Antibody variants against the Doc toxin

The starting design is an antibody Fv that sits across strands and loops of the Death on curing protein (Doc toxin) from Methylovulum miyakonense. All structures and outcomes here are model predictions, not experimental findings.

Target: MVNKIYLAQIYFTDLSAYKIRPILVIKELDNDCICLQLTSQYRDNRIKLTNDDLIDGILKTDSLIIVPKNFTLHKTVLKRYIGEIKREKAVDIYKNFCKEIGCNK

Starting design: VH: QVQLQQSGPELEKPGASVKISCKASGYTFTDYDMNWVKQSHGKSLEWIGLIPPFDGRISYNQKFRGKATLTVDKSSSTAYMDLLSLTSEDSAVYFCARQDTNDFSLEYWGSGTPVTVSS VL: DIELTQSPAIMSASPGEKVTMTCSASSSVEVVHWYQQKSGTSPKRWIYDTDTLASGVPGRFSGSGSGNSYSLTISSVEAEDDATYYCQQVYDSPSTFGSGTKVEIK

Folding the sequences together gives this model.
């Protein structure tokens, strides 16, 4: 599941609301995944993702990956597979994520 | 063949409750979320909520919290909606509709259950 | 809640005319779905993921749009197209529908 993009149903803290959003899996746990959200809204601190960054699948529009905001999602809410990112793109994303959360090494 | 067979028309008095059924056939019931939609005469469609039969994690439109209760019976592949404390504003046709897992559209619809609340 | 505003509310067309209806969202949505409903019947899925025709939908129908502006076009209307068309967004709960565009064929 790591480095794959899915449409996921994401519940927010009020539990009465959800959003369906594309997410990138960055770490697989036993029953859960640690994920980053994709968006079409440009902002300076977001990582651009295009179809040239995929080894499989298709993005309908150019996307951005939101860092460092992340989600721990149960595997059952990962609904539709969209695609998989290239290894070099994954490394770039991981480095940016670690930079944003203050990794010292 | 996917079919959603809804229970028949209801005529009720104000303050009563009604339970509408939607029996699913032709697919694996637990694989798809069941949605409920209200259509008042001369008005648009209103989404009431959905229930995933797999885990029962219901999502309600806040407008219908306390009015509608969604349940499922996996053994009979049937979804239910209870409408509580009926008023004339609840007079409508109620549809069940199966959500597609890839695009989240309402691919299959039941025939609708008319509910009439008399004054 | 995301409000979907459909325009026009009602339109008339003669057979063979091209008609276009719009669905405007109060904030950006990823896709819209379209449903056709004939009087006294259940809605039918018509166009999903903005531009994909449902099974059995005639090729004269098309969908387009992005962000907060979407449209459904009938290139050459036929009598059987007499119906109300609803757009829907599903990606942000609560899911919402437009108020509908009623197409009347003369």
């Amino acid at each position: 599941m790591v480095n794959k993009i899915y449409l996921a149903q994401i519940y927010f803290t009020d539990l009465s609301a959800y959003k369906i959003r594309p997410i990138l899996v960055i770490k697989e746990l036993d029953n859960d995944c640690i994920c980053l959200q994709l968006t079409s809204q440009y902002r300076d601190n977001r990582i651009k993702l295009t179809n040239d960054d995929l080894i499989d699948g298709i993005l309908k529009t150019d996307s951005l990956i939101i860092v460092p905001k992340n989600f721990t999602l149960h595997k059952t809410v990962l609904k539709r597979y969209i695609g998989e990112i290239k290894r070099e793109k994954a490394v770039d994303i991981y480095k940016n994520f670690c930079k944003e959360i203050g990794c010292n090494k | 063949q996917v079919q959603l067979q809804q229970s028949g028309p209801e005529l009720e008095k104000p303050g009563a409750s009604v339970k509408i059924s939607c029996k699913a056939s032709g697919y694996t019931f637990t694989d798809y979320d069941m949605n409920w939609v209200k259509q008042s005469h001369g008005k648009s469609l209103e989404w009431i909520g959905l229930i995933p039969p797999f885990d029962g994690r219901i999502s309600y439109n806040q407008k219908f919290r306390g009015k509608a209760t969604l349940t499922v019976d996996k053994s009979s592949s049937t979804a239910y909606m209870d409408l509580l404390s009926l008023t004339s504003e609840d007079s409508a046709v109620y549809f069940c509709a199966r959500q597609d897992t890839n695009d989240f559209s309402l691919e299959y619809w039941g025939s609708g259950t008319p509910v009439t609340v008399s004054s | 809640d995301i409000e979907l505003t459909q325009s026009p509310a009602i339109m008339s067309a003669s057979p063979g005319e091209k008609v276009t209806m719009t669905c405007s969202a109060s904030s950006s949505v990823e896709v819209v779905h379209w449903y056709q409903q004939k009087s006294g019947t259940s809605p039918k899925r018509w166009i999903y993921d903005t531009d994909t025709l449902a099974s059995g939908v005639p090729g004269r129908f098309s969908g387009s749009g992005s962000g907060n502006s979407y449209s459904l076009t009938i290139s050459s209307v036929e009598a059987e197209d007499d119906a109300t068309y609803y757009c829907q967004q599903v990606y942000d709960s609560p899911s919402t529908f437009g108020s509908g565009t009623k197409v009347e064929i003369k």

Numbering is sequential along each chain; binder residues are marked heavy or light. Heavy F104 in CDR-H3 and light Y91 in CDR-L3 cover the target's hydrophobic L7 and I20. Light Y91 and S93 form backbone hydrogen bonds with target I20 and Y18, respectively, while CDR-H2 rests against target Y11 and Y18. Salt bridges join light D49 to target R80 and light D92 to target R21.

What happens with heavy L50→G, F54→T and F104→Y, plus light S93→F?

Prediction: The variant is predicted to be neutral and is not kept. Heavy Y104 still covers target L7 and I20, as a similar ring might, but leaves K79. Heavy G50 loses target Y18, while light F93 trades hydrogen bonds to Y18 for added packing against A17. Gains and losses may cancel.

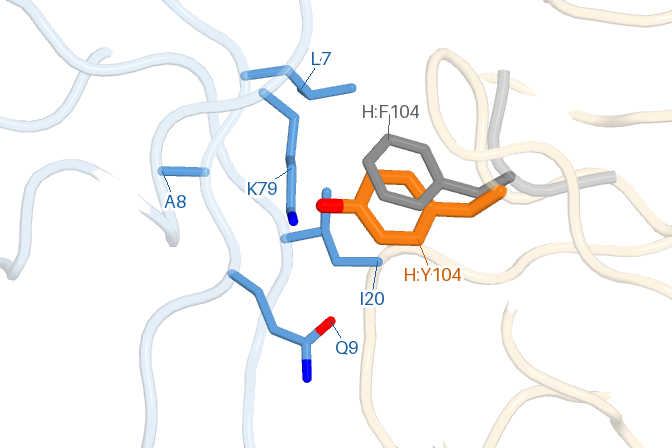
Heavy F104→Y near target L7, I20 and K79, with the old side chain gray, the new orange and target residues blue. In every panel, a dashed line is a polar contact in that particular model; the discussion ignores those that don't recur across predictions.

How about heavy D33→P, N102→R, D103→L and F104→W?

Prediction: This is expected to hurt greatly. No reliable pose emerges, so the new contacts are unknown. Tryptophan may be too bulky where heavy F104 meets target L7 and I20, and heavy R102 could repel target R80.

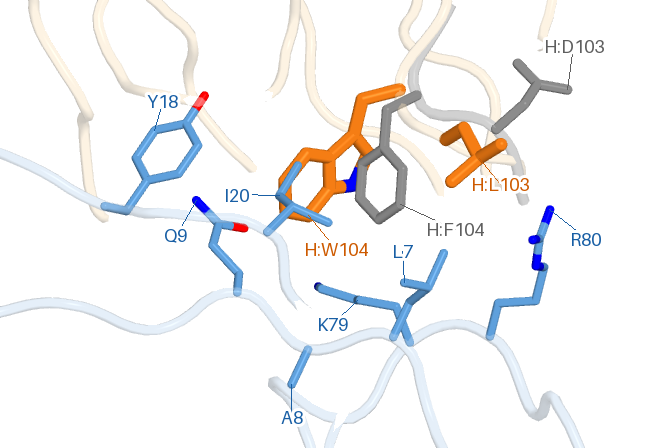
Heavy F104→W and D103→L, overlaid on the earlier pose, near target L7, I20 and R80.

What follows from heavy F54→Y and G56→D with light V31→N and S93→G?

Prediction: Little change is expected, and the starting design stays. Heavy Y54 settles against target T76, while heavy D56 finds no lasting partner. Light G93 gives up side-chain interactions with target Y18 but keeps the backbone bond, which needs no side chain.

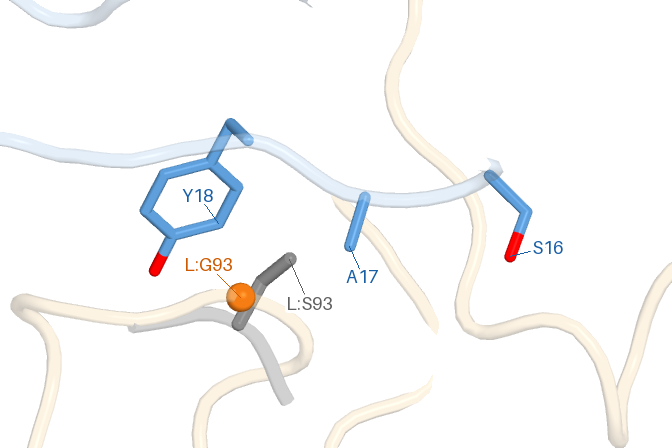
Light S93→G beside target S16, A17 and Y18.

What do heavy D33→H and P52→L do?

Prediction: The pair is expected to help, and both edits enter the best design so far. In CDR-H1, heavy D33 only grazes target Q9, whereas histidine's polar ring hydrogen-bonds to target Y11. Heavy Q99 also gains a bond to target Q9. Heavy L52 makes no lasting contact, but replacing proline could relax CDR-H2, so neither edit can take sole credit.

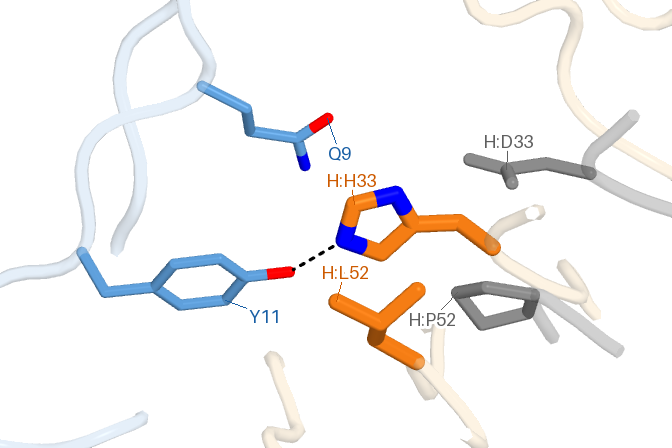
Heavy D33→H and P52→L with target Q9 and Y11.

How do heavy L50→F and F104→M fare with light E30→Y and Y91→Q?

Prediction: They are predicted to be strongly deleterious. The antibody cannot be placed with confidence. Both rings covering target L7 and I20 become flexible chains, which may fit that patch poorly.

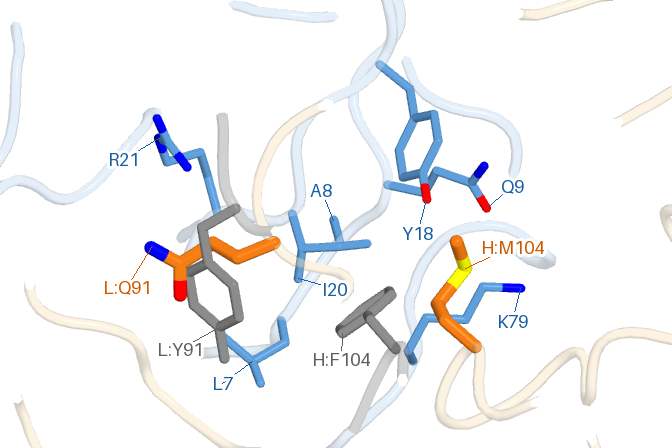
Light Y91→Q and heavy F104→M around target L7, I20 and R21.

What if the edits are heavy L50→E and F104→L, with light V90→M and S93→Y?

Prediction: The combination is expected to hurt badly. Without a dependable pose the cause is uncertain, but burying glutamate where heavy L50 meets target Y11 and Y18 could be costly, as could removing the ring of heavy F104.

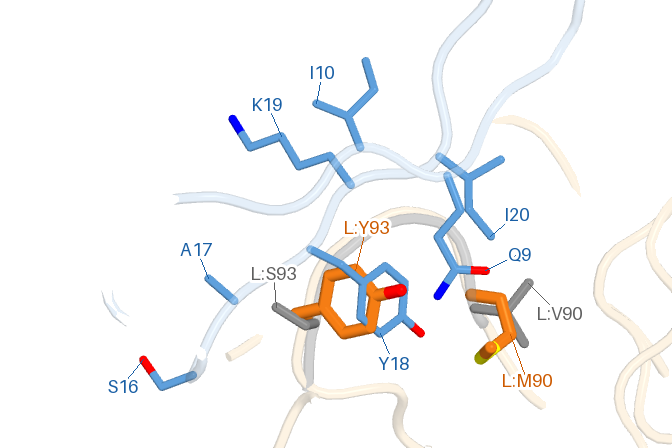
Light S93→Y and V90→M, superimposed on the earlier pose, near target A17, Y18 and I20.

Where do heavy D31→G and F54→L, plus light Y91→W and D92→H, lead?

Prediction: This variant is predicted to be deleterious. Light W91 still covers target L7 and I20 but drops the backbone hydrogen bond to R21. Light H92 loses the salt bridge to that arginine, and light S93 loses its bonds to target Y18. A loosened polar network along CDR-L3 is a plausible cause.

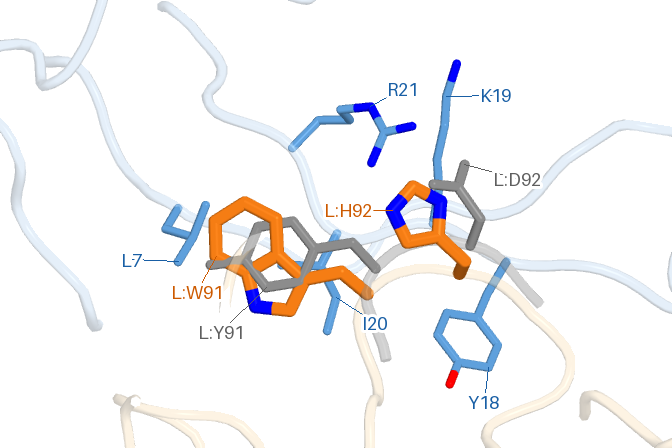
Light Y91→W and D92→H beside target L7, I20 and R21.

What comes of heavy D31→Y, F54→H, S59→V and T101→Y?

Prediction: These edits are expected to hurt. Heavy V59, lacking a hydroxyl, loses the bond to target S16's backbone, yet adds packing against Y11 and A17. Heavy Y101 gains a hydrogen bond to target K79. With such gains, the contacts do not clearly explain the result.

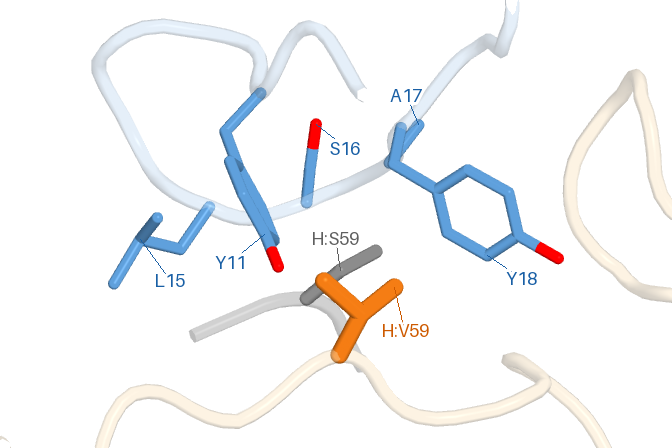
Heavy S59→V among target Y11, S16, A17 and Y18.

And heavy R57→W and D103→E, together with light D92→Q and S93→V?

Prediction: A strongly deleterious effect is predicted, and the pose is unresolved. Glutamine cannot reproduce light D92's salt bridge to target R21, and valine lacks the hydroxyl that light S93 offers target Y18. Either loss may contribute.

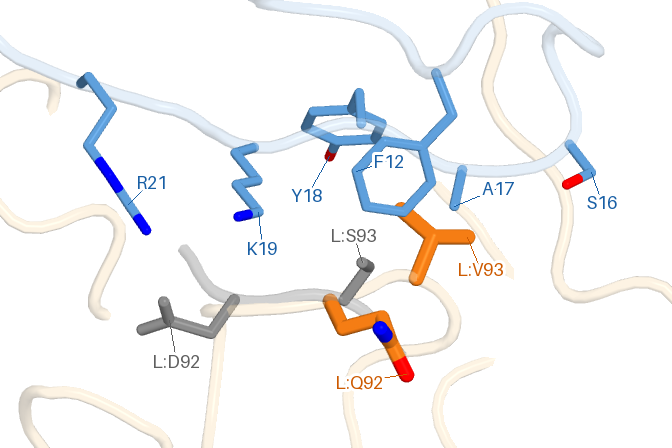
Light S93→V and D92→Q near target Y18, K19 and R21.

How does the design respond to heavy I58→P, N102→D and D103→P with light Y91→D?

Prediction: The set is expected to hurt severely, leaving no trustworthy placement. The prolines may distort CDR-H2 and CDR-H3, while light D91 would put a short, charged side chain beside hydrophobic target L7 and I20.

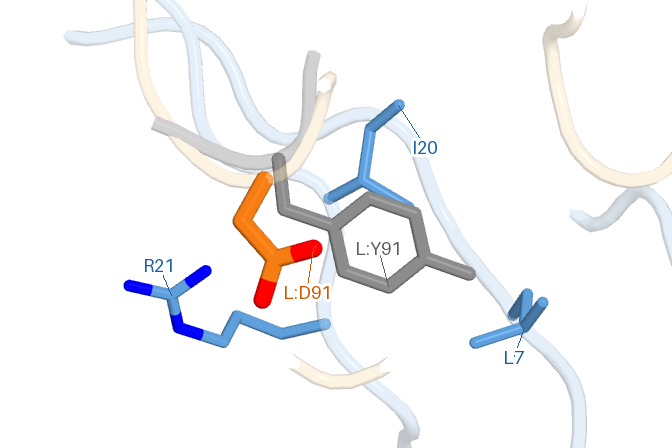
Light Y91→D with target L7, I20 and R21.

What about heavy Q99→L and N102→R, plus light Y91→Q and S93→G?

Prediction: The variant is predicted to be highly deleterious. Its contacts cannot be read reliably. Leucine cannot make heavy Q99's hydrogen bond to target Q9, and heavy R102 would bring positive charge toward target R80, though neither cause is isolated.

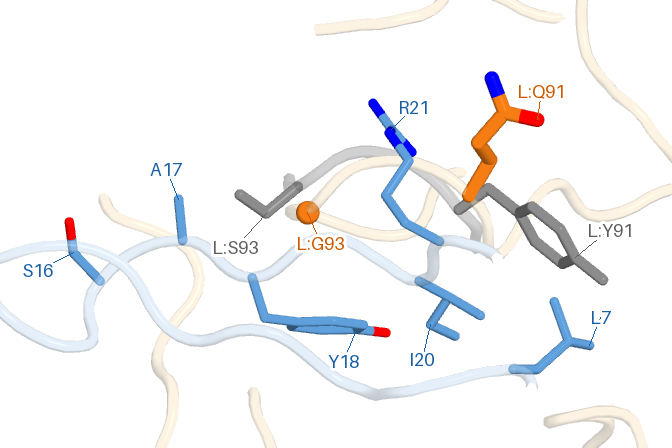
Light Y91→Q and S93→G alongside target Y18, I20 and R21.

What is the effect of heavy D31→E and F104→N with light Y91→A and S93→N?

Prediction: They are expected to hurt a great deal, and no convincing complex forms in the model. Small, polar heavy N104 and tiny light A91 probably leave target L7 and I20 poorly covered.

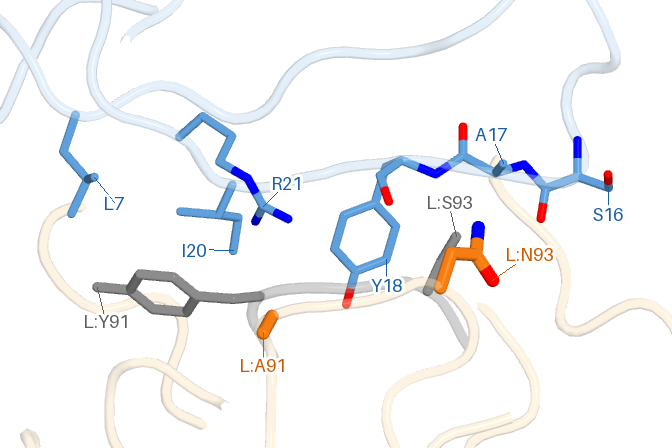
Light Y91→A and S93→N, placed on the earlier pose, near target L7, Y18 and I20.

How does heavy H33→Y work out with light Y91→L?

Prediction: This pair is predicted to be strongly deleterious. Heavy Y33 lies against target Q9 and Y11 without histidine's hydrogen bond. Light L91 holds on to target I20 but loses L7 and the backbone bond to R21. The missing bonds may matter, although the edits cannot be judged separately.

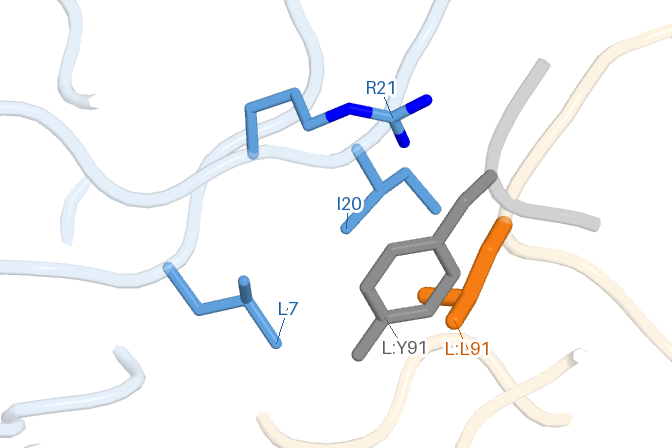
Light Y91→L next to target L7, I20 and R21.

What results from heavy R57→L and T101→P with light Y91→R and S93→G?

Prediction: The variant is predicted to be beneficial and becomes the best design so far. Heavy L57 and P101 maintain contact with target Y11 and K79, respectively, and light G93 keeps its backbone bond to target Y18. Light R91 shifts its packing from target L7 and I20 to R21, retaining the backbone bonds to I20 and R21. Arginines can stack their flat ends, which may offset their like charges. New contacts from heavy D31, H33 and L52 to the target's helical T76 and V77 may also contribute; no single edit can be credited.

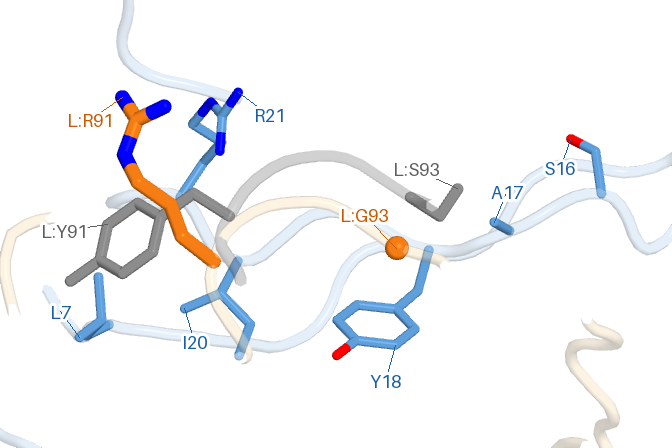
Light Y91→R and S93→G near target Y18, I20 and R21.

What happens with heavy L50→I, Q99→A and F104→E, plus light G93→L?

Prediction: This is expected to hurt sharply, and no pose is dependable. Heavy E104 would bring charge to target L7, A8 and I20, probably a poor match, while heavy A99 has no polar side chain for target Q9.

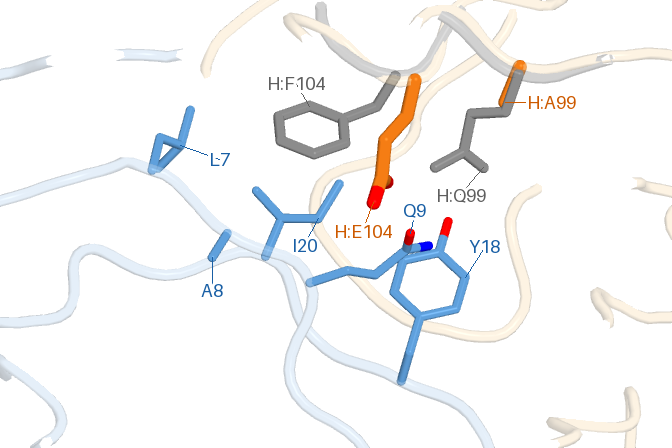
Heavy F104→E and Q99→A, overlaid on the earlier pose, near target L7, Q9 and I20.

The overall best design carries heavy D33→H, P52→L, R57→L and T101→P, with light Y91→R and S93→G. Together these edits are predicted to be strongly beneficial relative to the start, although confidence in the modelled interface is moderate.

Final design: VH: QVQLQQSGPELEKPGASVKISCKASGYTFTDYHMNWVKQSHGKSLEWIGLILPFDGLISYNQKFRGKATLTVDKSSSTAYMDLLSLTSEDSAVYFCARQDPNDFSLEYWGSGTPVTVSS VL: DIELTQSPAIMSASPGEKVTMTCSASSSVEVVHWYQQKSGTSPKRWIYDTDTLASGVPGRFSGSGSGNSYSLTISSVEAEDDATYYCQQVRDGPSTFGSGTKVEIK

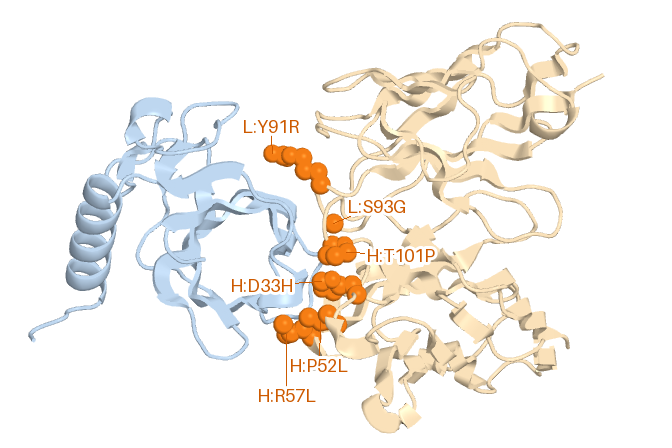
The final complex, with the target pale blue, the binder pale orange and changed side chains as orange spheres.

The predictions favor phenylalanine at heavy 104 over target L7, A8 and I20, with tyrosine apparently tolerated, and hydrophobic heavy W47, L50 and L57 around target Y11 and Y18. They also favor hydrogen-bonding side chains at heavy 33, 59 and 99, and acidic light D49 and D92 facing target R80 and R21. CDR-L3 contributes largely through its backbone, along target Y18, I20 and R21. There, tyrosine or arginine at light 91 and serine or glycine at light 93 preserve the backbone bonds.

The predictions argue against tryptophan or nonaromatic residues at heavy 104, the other replacements tried at light 91, and removing the charge at light 92. Because every variant combines edits, each of these preferences remains an inference.